Biochemist: The target is a Pseudomonas peptidase S24/S26A/S26B/S26C domain-containing protein.

Target sequence: MKPDGSWDELTPTGGWIDVPTSDPSVYSVRIKGDALAPAIRNGWIVWCEPRHVLVPGEYVLVSKTSGEHMIKELLYSNDEEVSLMSVNDTYGRVTIPRTEIEKIHYVGGIMPPSQIQA

Starting minibinder: GRRLYVLEVKEDDNGNIQVFDANGRKLYIESVILIDKKKERYEVIAILSPGEKLRVIVRRNKKTGELEIESTQEIQ

This is the structural model for those sequences.
């Protein structure tokens, strides 16, 4: 607070990452915990592009209607189901019915916290 | 590229939505509007700095019962 009683409210706050995307719907999720370690660690940021078409071999963020979230490699998708491979386990495969999927979005990248700018 | 603000959302003891920046500082909330009652989705307008606002879409996670940020867009 300045001596005249005003706040330094004009000082910028926040932290951001710069992502190489043209998708105006791009968003990020900060990862909690180490379930995805060592590929993605606690506090790391994953950014997603909702408009990016789903391409087998690329990573996706899947949000299930149950509230469960996962990041996995896309094997295939169709109108009935989505098949995924674990990023940490080359033999871990799961297939999820589309009726259980709320959203599925391309993962454009992974950013460690040191990339957050003030 | 695009600048993506890293935020966290919490709910206080009275059920009010709070939004924090990457440094743990609480943002001023200009408005909160329920936009989908069935999914319990809210549009939250938060002030990042003078002249810089964020539209934060917040949703309740059925599994955990906690609020989650669904998306963030810089506006104005």

Structural biologist: All structures and binding outcomes here are computed predictions, not measurements.

Biochemist: In the first trial, do asparagine in place of binder Val6, glutamine in place of Arg59 and asparagine in place of Glu70 reduce affinity?

Structural biologist: Yes, predicted affinity falls sharply, and no reliable complex emerges. Val6 originally rests against target Arg30, Ile45 and Ile116, while Arg59 pairs with target Glu102. Losing either interaction could matter.

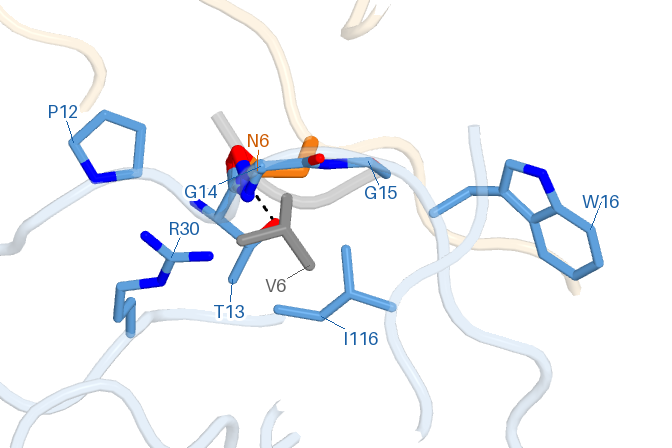
Asparagine (orange) in place of binder Val6 (gray), with target residues including Arg30 and Ile116 (blue). Throughout, dashed lines are the polar contacts of just the one model drawn; some don't hold up in repeat predictions, and the text doesn't count them.

Biochemist: Do tyrosine in place of binder Arg2 and asparagine in place of Ala22 disrupt association?

Structural biologist: No, modelled association is about the same, so the parent stays. Tyrosine keeps the backbone hydrogen bond to target Val19, which needs no particular side chain. Asn22 trades target Gly15 for Arg30 and Ile116.

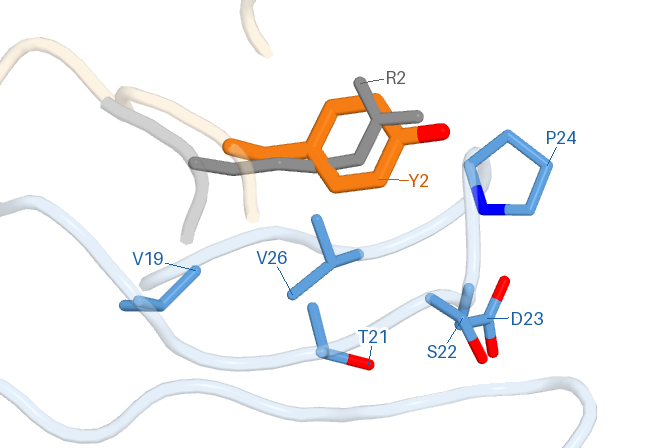
Tyrosine in place of binder Arg2, with target Val19 and Pro24.

Biochemist: Lysine in place of binder Arg2, isoleucine in place of Val6, arginine in place of Lys63: gain, loss or wash?

Structural biologist: A predicted gain, making this the parent. Ile6, one carbon larger, reaches target Trp16 and Ile17 while keeping Ile45 and Ile116, plausibly filling that hydrophobic patch better. Lys2 bonds to target Asp18 and Arg63 reaches target Glu68, so no single substitution can take the credit.

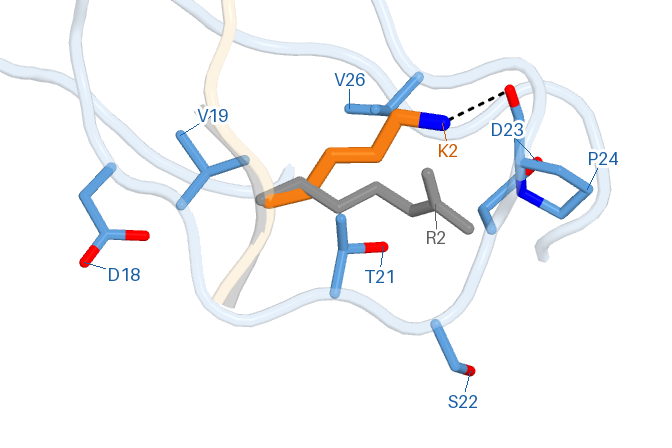
Lysine in place of binder Arg2, with target Asp18 and Val19.

Biochemist: Assume serine in place of binder Tyr5 and glutamate in place of Pro50. Is binding predicted to drop?

Structural biologist: Yes, it is. Both rings lose their packing against target tryptophans, Tyr5 on Trp16 and Pro50 on Trp7, and the binder shifts. The polar replacements probably cover those aromatic surfaces poorly.

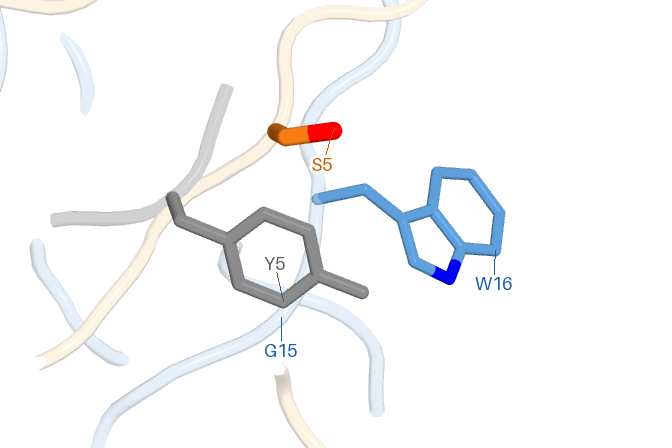
Serine in place of binder Tyr5, with target Gly15 and Trp16.

Biochemist: With valine in place of both Leu4 and Leu48, and tyrosine in place of Arg63, does the binder outperform its parent?

Structural biologist: No, they are predicted to perform alike, so the parent stays. Val4, smaller but still hydrophobic, keeps target Val19, Val26 and Tyr27. Val48 and Tyr63 make backbone bonds to target Thr13 and Ser66, respectively.

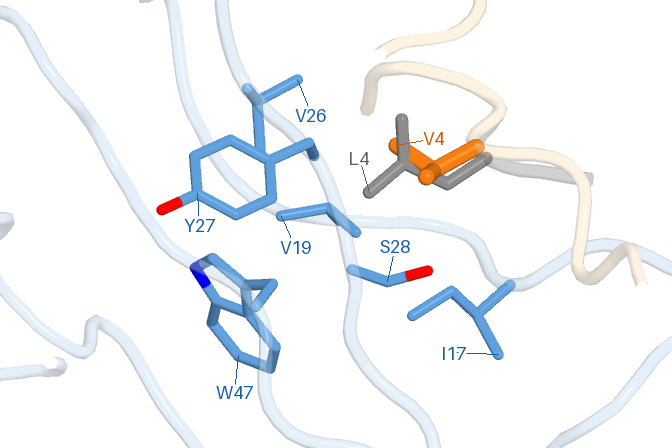
Valine in place of binder Leu4, with target Val19, Val26 and Tyr27.

Biochemist: Predict how glutamate in place of binder Lys2 and leucine in place of Glu66 affect engagement.

Structural biologist: Probably no change, and neither is kept. Despite the reversed charge, Glu2 retains the backbone pairing with target Val19. Leu66 finds no lasting partner.

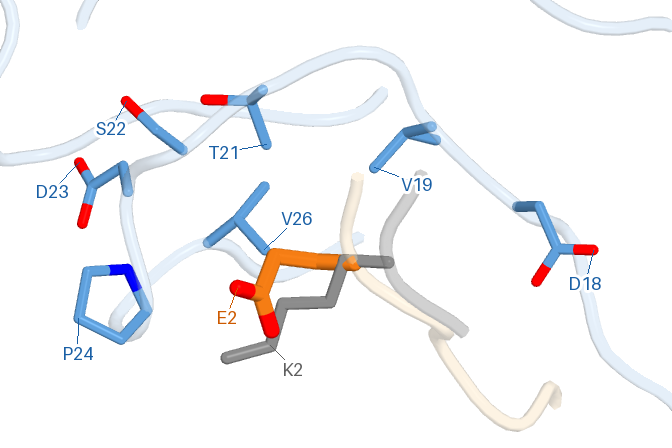
Glutamate in place of binder Lys2, with target Val19 and Thr21.

Biochemist: Do asparagine in place of binder Arg3, aspartate in place of Lys39 and leucine in place of Glu68 reduce affinity?

Structural biologist: Yes, predicted affinity drops greatly, leaving the binder's placement uncertain. In the parent, Arg3 lies against target Trp16, and binder Glu68 hydrogen-bonds to target His69, which leucine's side chain cannot do.

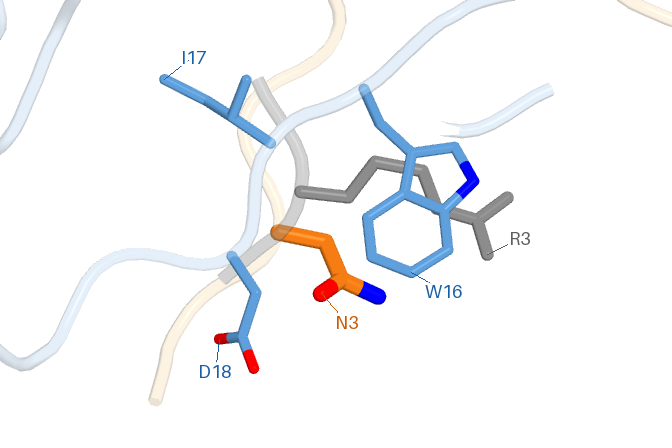
Asparagine in place of binder Arg3, with target Trp16 and Asp18.

Biochemist: Do serine in place of binder Lys10 and proline in place of Lys26 disrupt association?

Structural biologist: No, modelled association improves, and both carry forward. Pro26 nestles against target Met1 and Trp7, where lysine made no stable contact. Its nonpolar ring may explain the gain, since position 10 stays off the interface, but neither substitution is tried alone.

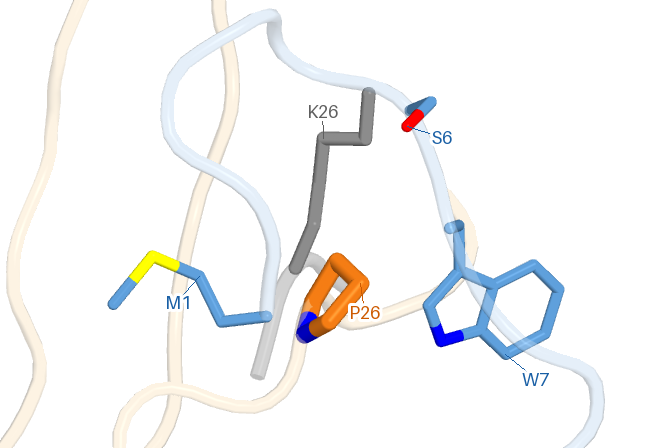
Proline in place of binder Lys26, with target Met1 and Trp7.

Biochemist: Alanine in place of binder Val9, glutamine in place of Arg59, phenylalanine in place of Leu67: gain, loss or wash?

Structural biologist: A predicted loss. Neutral glutamine gives up the salt bridge to target Glu102, a plausible cause because the other two positions make no lasting target contact.

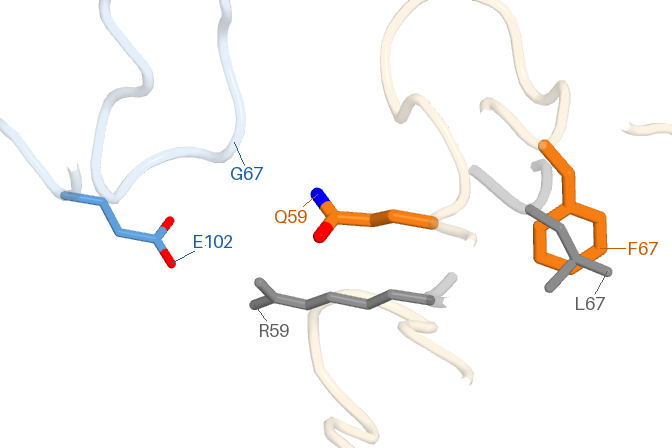
Glutamine and phenylalanine in place of binder Arg59 and Leu67, with target Gly67 and Glu102.

Biochemist: Assume leucine in place of binder Phe20 and phenylalanine in place of Leu67. Does binding drop?

Structural biologist: No, it's predicted to stay level, and the parent stands. Phe20's contact with target Met1 disappears at little apparent cost. Phe67 seems tolerated, which points the previous loss toward Gln59 or Ala9.

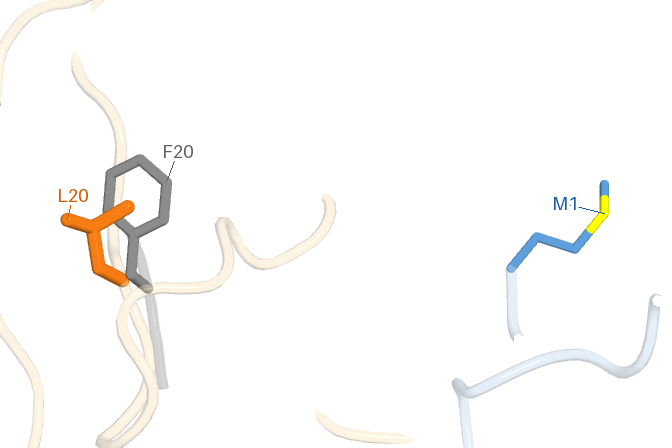
Leucine in place of binder Phe20, with target Met1.

Biochemist: Does a binder with asparagine in place of Tyr5, tyrosine in place of Ile6 and leucine in place of Gly24 outperform the parent?

Structural biologist: No, it's predicted to underperform badly, with no dependable binding arrangement. Tyrosine may be too bulky for Ile6's spot by target Ile45 and Ile116, and asparagine lacks the ring Tyr5 lays on target Trp16.

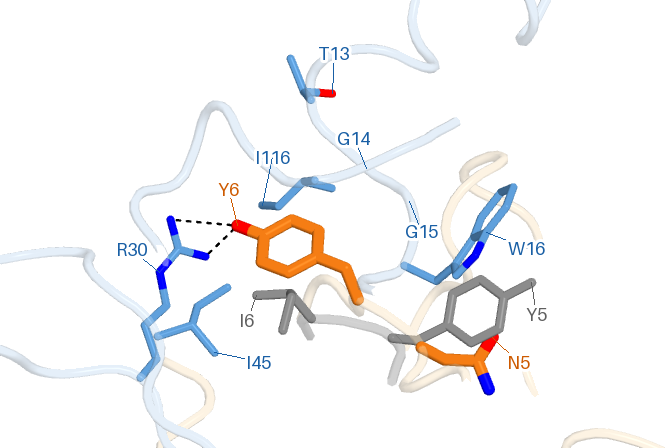
Tyrosine and asparagine in place of binder Ile6 and Tyr5, with target Trp16 and Ile45.

Biochemist: Predict engagement with lysine in place of binder Arg3, methionine in place of Leu4 and threonine in place of Ile6.

Structural biologist: Probably far weaker, and no trustworthy complex appears. All three sit on the first strand, which pairs with target Gly15, Ile17 and Val19. Threonine's hydroxyl may suit the hydrophobic patch poorly, though the other substitutions could contribute.

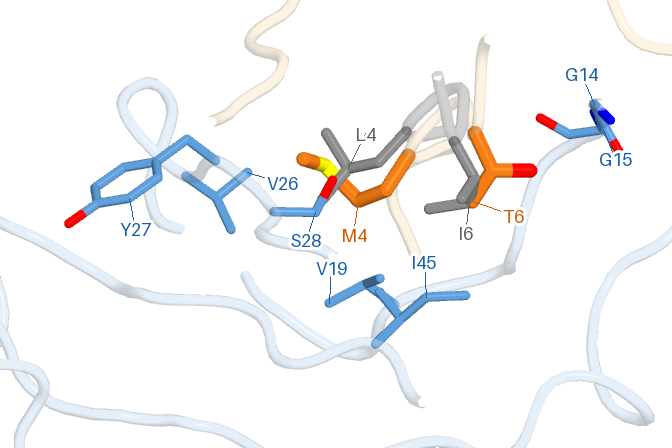
Methionine and threonine in place of binder Leu4 and Ile6, with target Val26 and Ile45.

Biochemist: Do leucine in place of binder Arg3, serine in place of Asp21 and proline in place of Arg63 reduce affinity?

Structural biologist: Yes, predicted affinity falls steeply. Leu3 still meets target Trp16, but Ser21 only grazes target Gly14, and Pro63 loses target Gly67 and Glu68. Proline's rigidity may distort that loop.

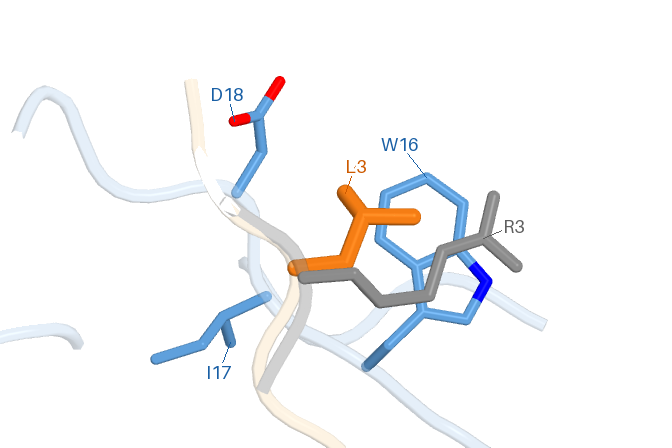
Leucine in place of binder Arg3, with target Trp16 and Asp18.

Biochemist: Do arginine in place of binder Lys2 and threonine in place of Glu8 disrupt association?

Structural biologist: Yes, modelled association weakens. Arg2 recovers its starting contacts, while short, neutral Thr8 loses the salt bridge to target Lys32. Given position 2's apparent tolerance, that bridge is the likelier cause.

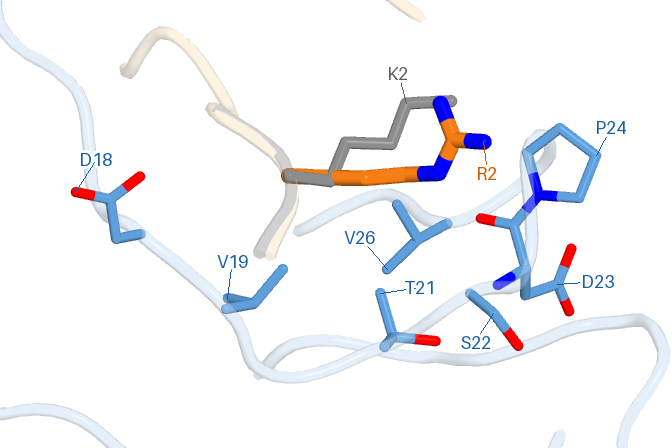
Arginine in place of binder Lys2, with target Asp23 and Pro24.

Biochemist: Leucine in place of binder Phe20, valine in place of Ile29, isoleucine in place of Glu52: gain, loss or wash?

Structural biologist: A predicted gain, and this becomes the parent. None of the new residues holds a target contact, so their contacts don't explain it. Elsewhere, binder Arg3 gains a salt bridge to target Asp18, and binder Leu4 packs against target Ile17.

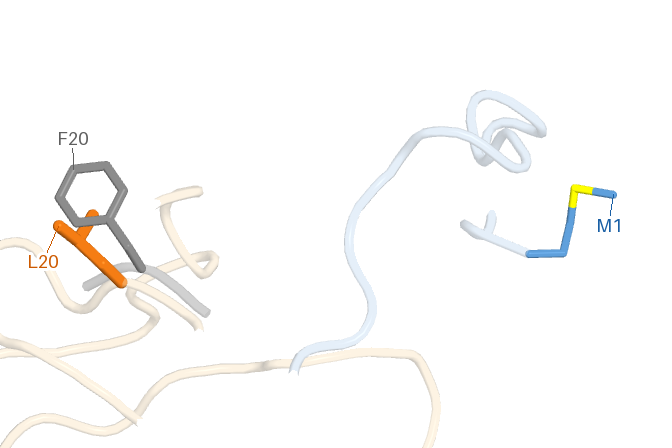
Leucine in place of binder Phe20, with target Met1.

Biochemist: Assume serine in place of binder Arg3, isoleucine in place of Leu48 and arginine in place of Glu68. Is binding predicted to drop?

Structural biologist: Yes, sharply, and the binder shifts. Ser3 loses target Trp16 and offers Asp18 only a hydrogen bond, Ile48 leaves target Gly14, and Arg68 exchanges target His69 for the like-charged Lys32.

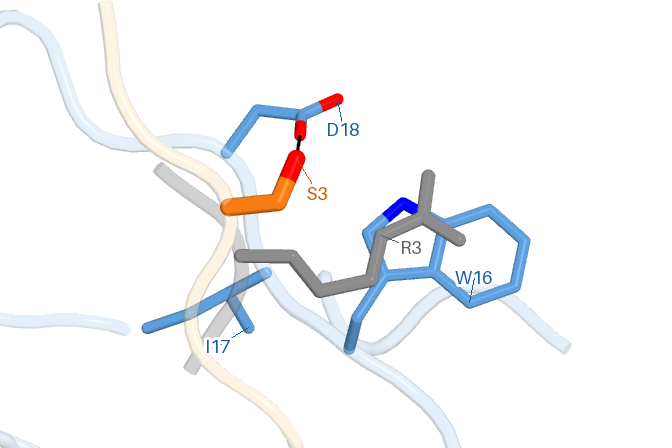
Serine in place of binder Arg3, with target Trp16 and Asp18.

Biochemist: Does a binder with glutamate in place of Lys2, valine in place of Leu48 and serine in place of Glu68 outperform the parent?

Structural biologist: No, it's predicted to do far worse. Glu2 keeps lysine's contacts and Val48 only brushes the target. Both were tolerated in an earlier parent, so suspicion falls on Ser68, which loses the hydrogen bond to target His69.

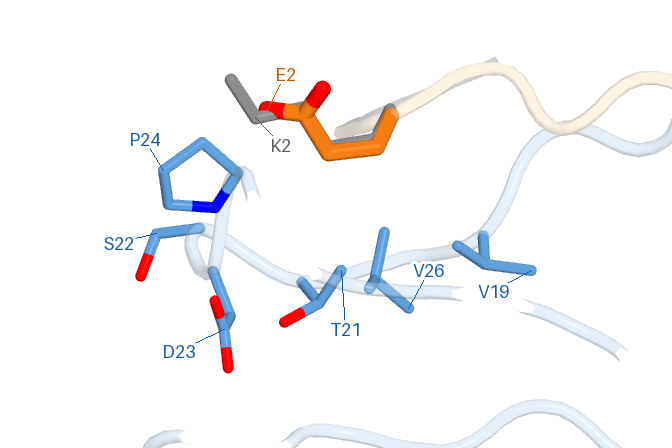
Glutamate in place of binder Lys2, with target Val19 and Val26.

Biochemist: Predict engagement with tyrosine in place of binder Ile6, leucine in place of Arg25 and histidine in place of Arg63.

Structural biologist: Probably much weaker. The binder shifts, and Tyr6 keeps its backbone bond but packs against only target Ile45, again suggesting excess bulk. Leu25 loses target Pro12, and His63 merely skims target Ser66 and Gly67.

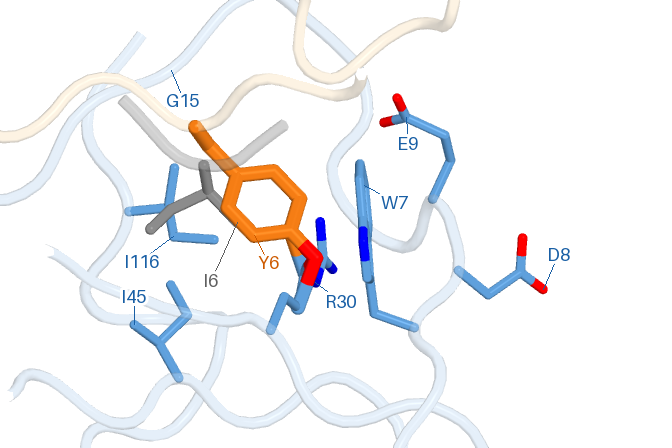
Tyrosine in place of binder Ile6, with target Gly15, Ile45 and Ile116.

Biochemist: Which design is best overall?

Structural biologist: The one from trial 15, predicted to bind far better than the start. It carries Lys2, Ile6, Ser10, Leu20, Pro26, Val29, Ile52 and Arg63.

Final sequence: GKRLYILEVSEDDNGNIQVLDANGRPLYVESVILIDKKKERYEVIAILSPGIKLRVIVRRNKRTGELEIESTQEIQ

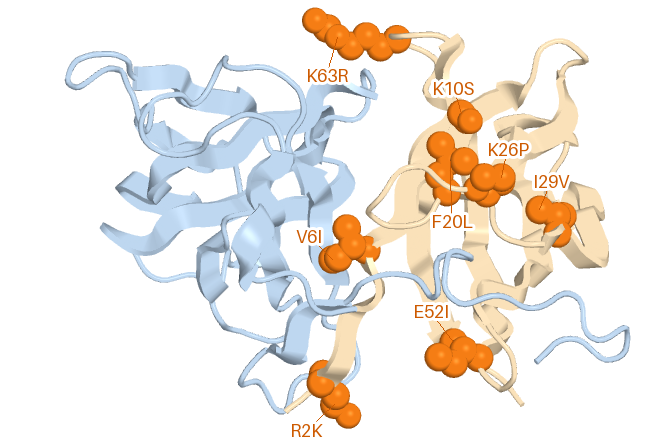
The final complex, with the target pale blue, the binder pale orange and changed side chains as orange spheres.

Biochemist: What does this target want from a binder?

Structural biologist: The predictions favor a first strand whose backbone pairs with target Gly15, Ile17 and Val19. Along it, position 2 is permissive, while 3 suits arginine for target Trp16 and Asp18, 4 leucine or valine, 5 an aromatic ring, and 6 a branched hydrophobic residue such as isoleucine.

Around that strand, they favor binder Glu8, Arg59 and Glu68 facing target Lys32, Glu102 and His69, respectively, with proline at binder positions 26 and 50 near target Trp7. They disfavor polar or bulky residues at 6, short ones at 3 and 5, proline at 63, and losing those charged side chains. Because the substitutions come in groups, each preference remains an inference.